Minibinder design against a Prymnesiaceae peptidyl-tRNA hydrolase

The starting design was a 93-residue minibinder whose two helices, joined by a loop, lay against a largely helical surface of a Prymnesiaceae peptidyl-tRNA hydrolase. All structures, and all verdicts on whether a change strengthened, weakened or maintained binding, were computed rather than measured.

Target sequence: MDEDEQLARAIALSLGASPEPLGLLANPHGDARQMYEQTKMVCLVREDLGMGTGKIAAQVAHGALGAYRRCAERSPHNLVAWEMGGEACIVLRVRSRTELDQLLVDADAKGLTTYAVHDAGRTQVEAGTQTVGCIGPGPVRIIDTVTGHLQLYN

Starting binder sequence: MKKLRKLVYKIAVKLARIVLKIANKLILKLHKKIRKKLGIKPGQPMADLSPEQREAYKKALAKVLEIFEKAKEIIAEILIIGEKIRKELRKLE

In silico complex, binder last:
Amino acid sequence: MDEDEQLARAIALSLGASPEPLGLLANPHGDARQMYEQTKMVCLVREDLGMGTGKIAAQVAHGALGAYRRCAERSPHNLVAWEMGGEACIVLRVRSRTELDQLLVDADAKGLTTYAVHDAGRTQVEAGTQTVGCIGPGPVRIIDTVTGHLQLYN
Amino acid sequence: MKKLRKLVYKIAVKLARIVLKIANKLILKLHKKIRKKLGIKPGQPMADLSPEQREAYKKALAKVLEIFEKAKEIIAEILIIGEKIRKELRKLE
């Protein structure tokens, strides 16, 4: 796949379209009653770090803010759809740094906004530790292909 | 002739990117303008809005998303035209 075709696929994924080559890109013949795809944000928490609930809450908040601002710059249509849809935010557990990194890479490859939270080393974890990764806001359909197998953090 | 077909493809993709960038900038600008007009404070979540504010906001945002739908239509037309041109050029090879 040459560079120009890769770019065309990246544009299609950014629009939430099927990456079919030269197809009419996610033909927008969706149901007239539901013109906009359902969206969510997902926050991935490293359970292997043993963070307390207050630390987790703060790190998720940082991640959500970072993902929000990055989405506004890169895919503001997803941000607007997310606000219309009630700002759904799902917190999931991941087991390791390696799993978190791979999920963020996979999400990025699919055109989703990603954001990684790094701790400043003030409590419970070493400085620079990647504690939470956030994906979206973006289409639930696409996000589920990356994170749909993960368990909720509860 | 292969070079010309690649050039047509590059132009089509570049135009599609320009349309997307313009649409994204407009959507972001209108998003900020709508929040300011409706008195929604920076960072205020949807849950803090009154029912009246929330309904007005949702209606305004729906109109903003129509801009993105229009942009998708324009991008599709650009890519379709580009492909038609590439197919005609292939016949000349």

The binder's first helix ran from target Asp4 and Leu7 to target Pro76 and Glu83. Binder His31, Arg35 and Tyr57 made polar contacts with that glutamate. On the second helix, binder Leu61, Leu65 and Phe68 covered a patch formed by target Tyr36, His77, Val80, Ala81 and Met84. Each mutant was made from, and compared with, the best design at that point, called the current lead. All mutations were in the binder.

1. Lys10→Arg + Ile27→Val was predicted to boost binding greatly. In the first helix, Lys10 had only grazed target Asp4, whereas arginine lay against it and formed a salt bridge, plausibly helped by its broad guanidinium group. The smaller Val27 kept the contact with target Pro76. Elsewhere, binder Leu20, Ala76 and Ile80 gained hydrophobic contacts with target Ile11, Leu24 and Leu25, respectively. Neither mutation could be credited alone, and both were carried forward in the new lead.

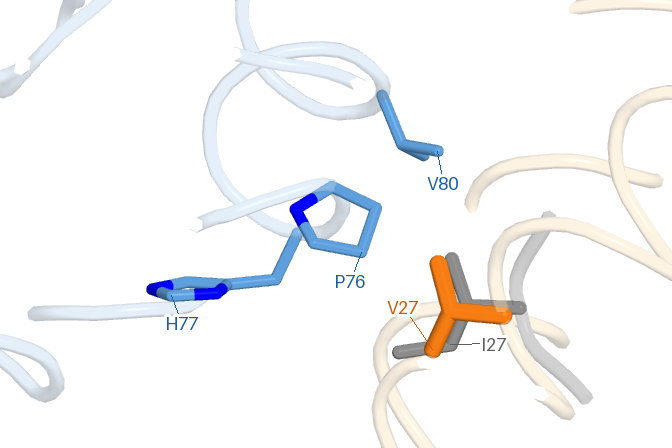
Ile27→Val beside target Pro76, His77 and Val80, with the old side chain gray, the new one orange and target residues blue. Throughout, dashed lines are the polar contacts of just the one model drawn; the text follows the consensus of the predictions, so the two can differ.

2. Tyr9→Phe + His31→Trp + Pro45→Phe was predicted to be very harmful. Tyr9 had rested against target Asp4 and Glu5, His31 had hydrogen-bonded to target Glu83, and Pro45, in the loop, had brushed target Glu87. The mutant could not be placed reliably, so its contacts were unknown. Bulky tryptophan may have fitted poorly where histidine served the glutamate.

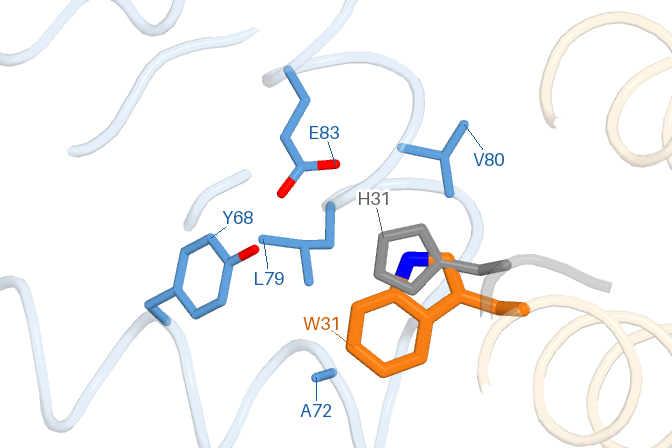
His31→Trp near target Ala72, Val80 and Glu83.

3. For Arg17→Lys + Phe68→Tyr + Ile81→Leu, the prediction was sharply diminished binding. Arg17 had leaned on target Leu7 and Phe68 on target Leu15 and His77, while Ile81 had no lasting target contact. These chemically conservative swaps left no dependable model of the complex, and the cause was unclear.

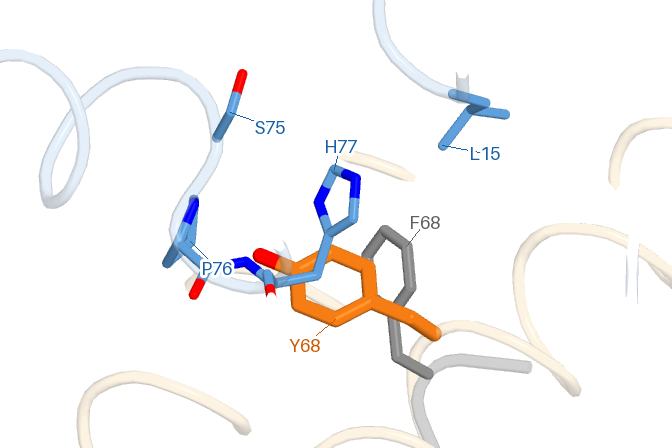
Phe68→Tyr near target Leu15, Pro76 and His77, with the mutant overlaid on the earlier design's pose.

4. Tyr9→Phe + Phe68→Tyr was predicted to diminish binding substantially. Phe9 still met target Asp4 and Glu5, and Tyr68 kept its neighbors while adding a hydrogen bond to target His77. Binder His31 and Met46 stopped pressing against target Glu83 and Glu87, respectively. The contacts did not clearly explain the decline, although a tyrosine hydroxyl at position 9 may have suited its acidic surroundings better than a bare ring.

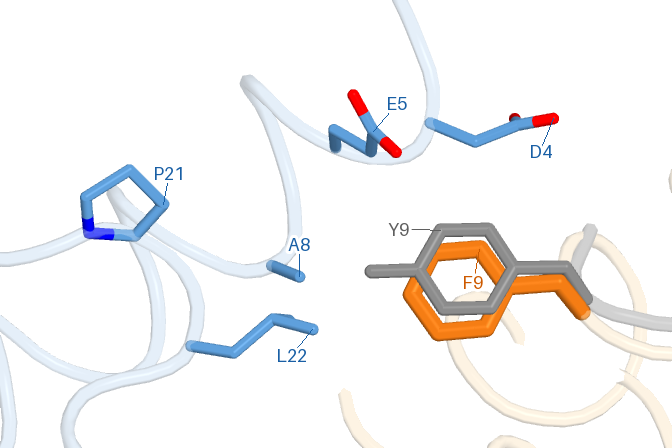
Tyr9→Phe beside target Asp4, Glu5 and Ala8.

5. His31→Trp + Phe68→Tyr was predicted to do considerable harm. His31 had sat against target Val80 and Glu83, and Phe68 against target Leu15 and His77, but the mutant's placement was uncertain. This second loss with Trp31 was consistent with crowding near the glutamate, without isolating it.

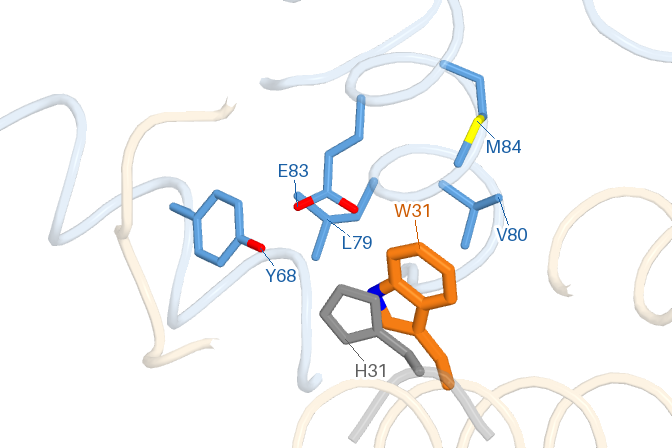
His31→Trp among target Val80, Glu83 and Met84.

6. With Leu79→Val + Ile80→Leu, binding was predicted to diminish markedly. Late in the second helix, Leu79 had lightly touched target Leu24 and Leu25, and Ile80 had rested on the latter. No trustworthy arrangement emerged. Side-chain shape may have mattered here, since both replacements were still hydrophobic.

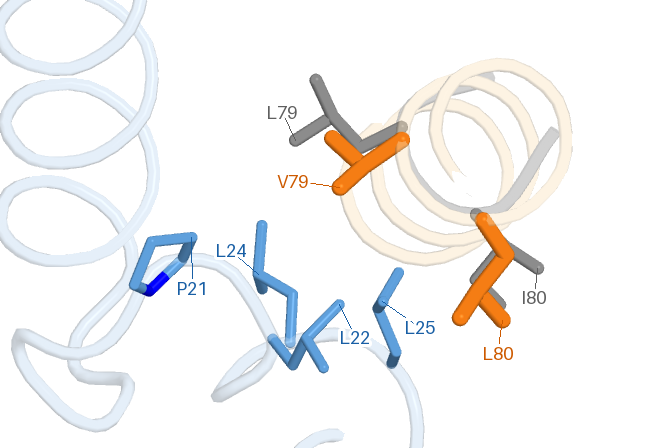
Leu79→Val + Ile80→Leu near target Leu22, Leu24 and Leu25, with the mutant overlaid on the earlier design's pose.

7. Tyr9→Phe + Phe68→Val was predicted to be strongly harmful. It removed the hydroxyl from a residue bordering target Asp4 and Glu5, and the ring that had spanned target Leu15 and His77. Valine was perhaps too short to fill that space, but the modelled complex was too uncertain to show this.

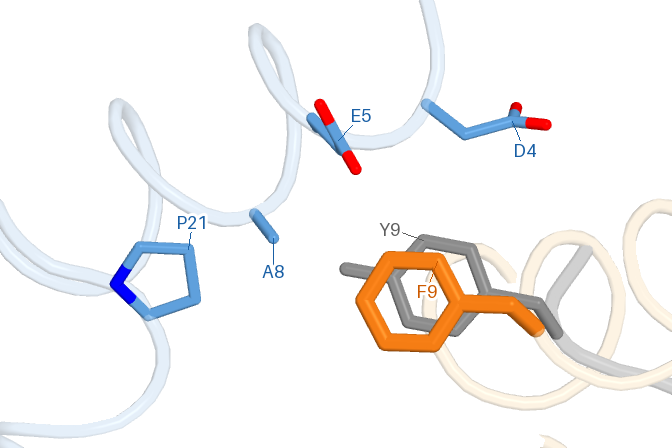
Tyr9→Phe near target Asp4, Glu5 and Pro21.

8. A large drop in binding was predicted for Lys6→Arg + Asn24→Asp + Phe68→Leu. Lys6 had skimmed target Asp4, Asn24 had lain against target Pro76, and Phe68 against target Leu15 and His77. The mutant had no credible placement. A charge beside the nonpolar proline, or the missing aromatic ring, could have been responsible.

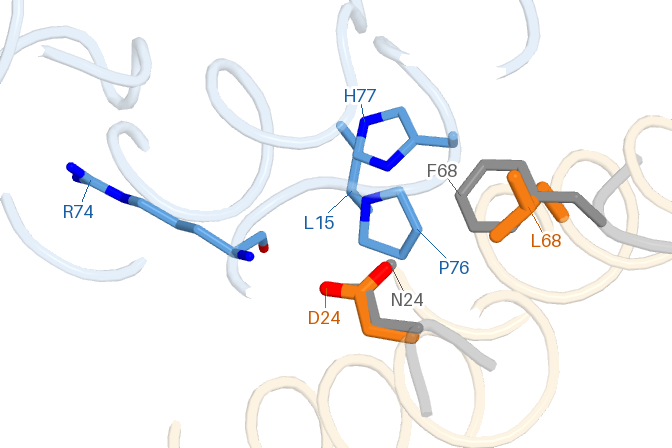
Asn24→Asp + Phe68→Leu near target Leu15, Arg74, Pro76 and His77.

9. Val19→Leu + Pro45→Phe + Phe68→Tyr was predicted to be very helpful. Position 19 made no steady target contact before or after, and position 45 still only brushed target Glu87. Tyr68 stayed against target His77 but left target Leu15. Binder Asn24 gained a hydrogen bond to the backbone of target Arg74, binder Tyr57 settled against target Glu83, and binder Leu79 reached target Ala8. Binder His31, Met46 and Glu69 lost close contact with target Glu83, Glu87 and Met35, respectively. The benefit may have come from a resettling of the whole interface, and since Phe45 and Tyr68 had both appeared in losing mutants, context evidently mattered. This became the current lead, with all three mutations carried forward.

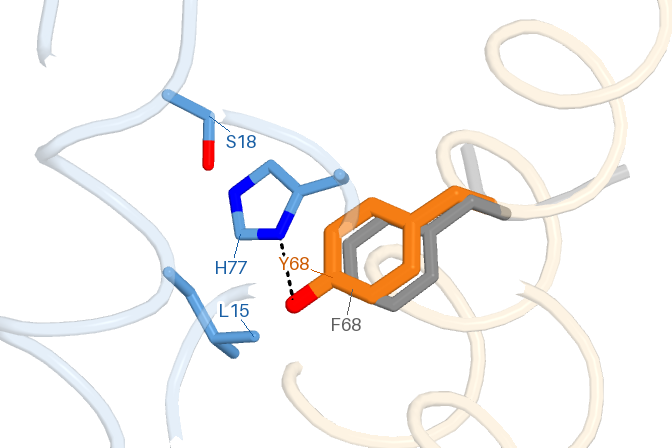
Phe68→Tyr near target Leu15, Ser18 and His77, with the old binder overlaid on the new pose.

10. Asn24→Phe + Tyr57→Arg + Glu69→Trp was predicted to diminish binding severely. Asn24 had hydrogen-bonded to the backbone of target Arg74 and Tyr57 to target Glu83, while Glu69 had been at the fringe, near target Pro19, Pro21 and Tyr36. Phenylalanine could not supply the asparagine's bond, a possible cost, though the new contacts could not be established.

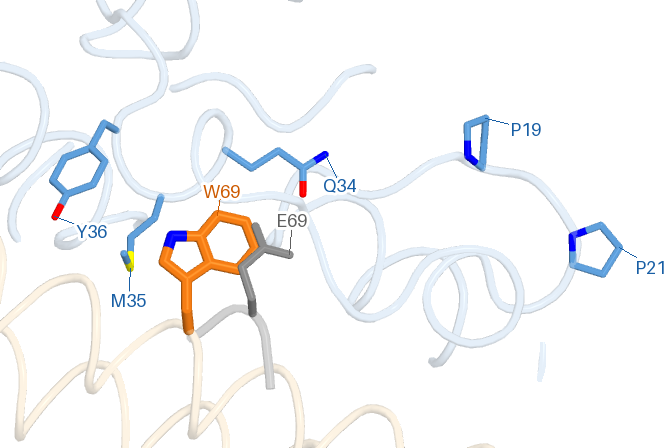
Glu69→Trp near target Pro19, Pro21 and Tyr36.

11. Arg10→Lys + Phe45→Pro + Tyr68→Phe was predicted to be highly harmful. Lys10 retained the salt bridge to target Asp4, Pro45 remained marginal, and Phe68 regained target Leu15. The binder shifted, recovering some earlier contacts but losing the snug fit of its Tyr57 against target Glu83 and its Leu79 against target Ala8. Leu19 was still present, so it was not enough by itself to sustain the predicted gains.

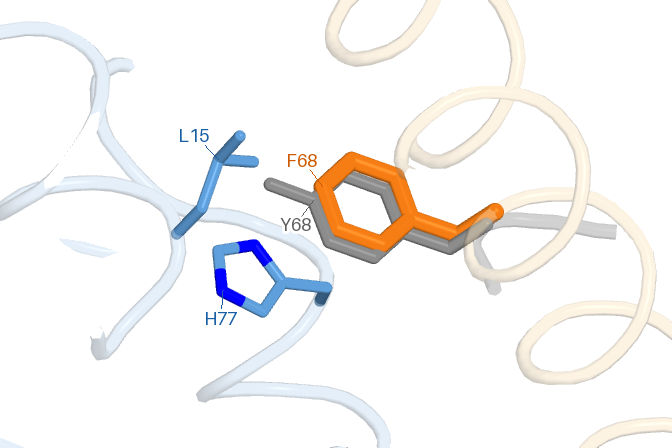
Tyr68→Phe beside target Leu15 and His77, with the old binder overlaid on the new pose.

12. Leu28→Phe + Glu55→Ser + Tyr68→Met was predicted to diminish binding greatly. Phe28 extended the leucine's contact with target Pro76 to target Ala72 and Glu73, and Met68 still touched target His77. Short, neutral Ser55, however, lost the salt bridge to target Arg33. Binder Asn24 and Glu66 also lost backbone hydrogen bonds with target Arg74 and Tyr36, and binder Leu79 left target Ala8. These losses apparently outweighed the gains, which included new contacts between the binder's loop and target Glu87.

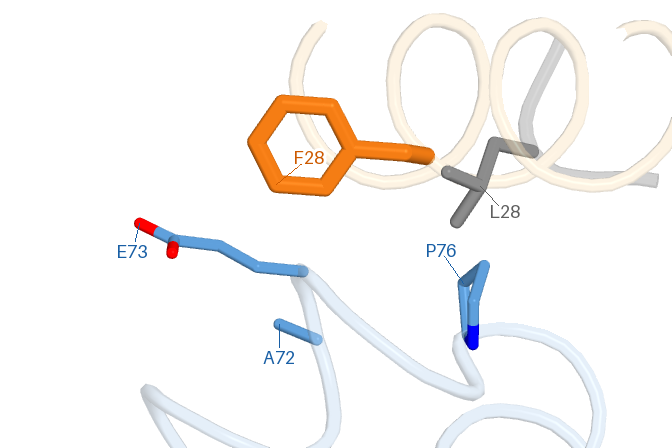
Leu28→Phe beside target Ala72, Glu73 and Pro76.

13. The prediction for Tyr9→Val + Arg17→Gln was that it would be very harmful. Val9 still touched target Asp4 and Glu5, but Gln17 met target Ile11 where arginine had met target Leu7. Binder Arg10 fitted less closely against target Asp4, and binder Leu79 lost target Ala8. The smaller side chains may have loosened the hold on this target helix.

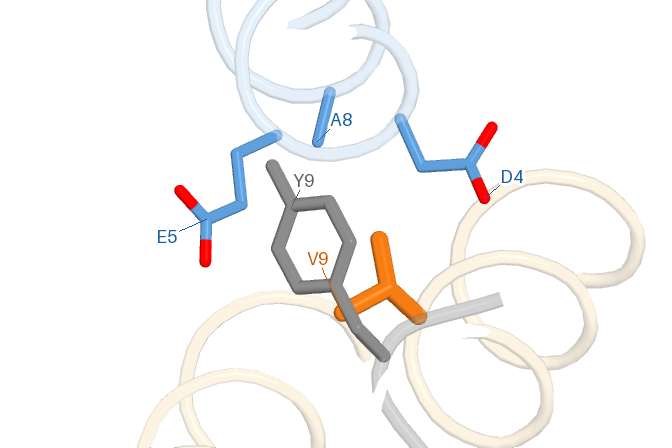
Tyr9→Val beside target Asp4, Glu5 and Ala8.

14. Leu20→Ile + Leu65→Trp + Glu66→Leu was predicted to weaken binding drastically. Leu20 had grazed target Ile11 and Leu15, and Glu66 had touched target Gln34 and made a backbone hydrogen bond with target Tyr36. Leu65 had nestled among target Tyr36, His77, Val80 and Ala81, a space that tryptophan possibly overfilled. No reliable complex was available to check this.

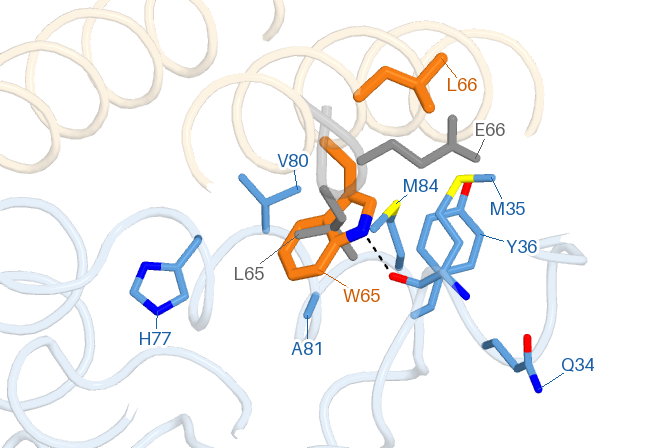
Leu65→Trp + Glu66→Leu near target Gln34, Tyr36, His77 and Val80.

15. Under Arg10→Lys + Val27→Ser + Leu65→Phe, binding was predicted to diminish steeply. The mutations altered the partner of target Asp4, put a polar group where valine had covered target Pro76, and enlarged the residue between target Tyr36 and Val80. The mutant's position was unresolved, so crowding at binder position 65 remained only a suspicion.

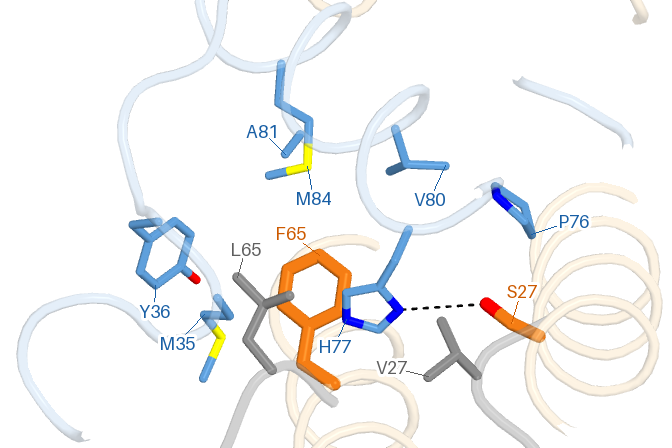
Leu65→Phe + Val27→Ser near target Tyr36, Pro76, His77 and Val80.

The best design overall was mutant 9, carrying Lys10→Arg + Val19→Leu + Ile27→Val + Pro45→Phe + Phe68→Tyr. It had a confidently modelled interface and was predicted to bind far better than the start.

Final binder sequence: MKKLRKLVYRIAVKLARILLKIANKLVLKLHKKIRKKLGIKPGQFMADLSPEQREAYKKALAKVLEIYEKAKEIIAEILIIGEKIRKELRKLE

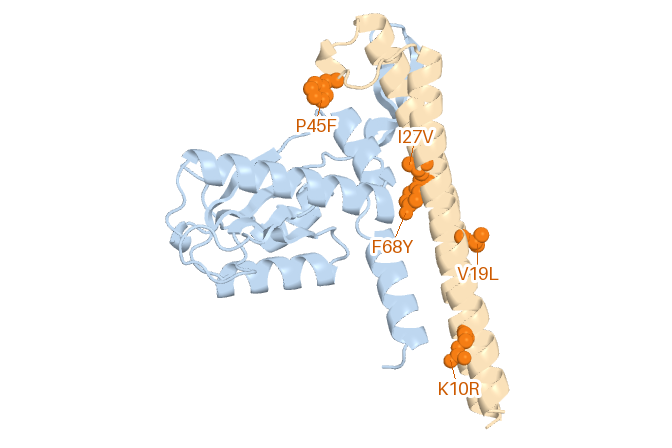
The final complex, with the target pale blue, the binder pale orange and side chains that differed from the start as orange spheres.

The predictions favored a hydrophobic center bordered by polar partners, although no mutation was tested alone. At the center, binder Leu61 and Leu65 covered the patch around target Val80, Val27 and Leu28 covered target Pro76, and aromatic Tyr68 met target His77. Target Glu83 was best served by the hydrogen-bond donors His31 and Tyr57 and the positive Arg35, and the backbone of target Arg74 by the amide of binder Asn24. Binder Tyr9, Arg10 and Arg86 faced the acidic target Asp4 and Glu5, with binder Arg17 and Leu79 against the nonpolar residues further along that helix. Binder Glu55 and Lys59 supplied opposite charges for target Arg33 and Asp31. The predictions disfavored combinations that enlarged binder positions 31 or 65, removed the ring at 68, or replaced Tyr9, Arg17, Asn24 or Glu55.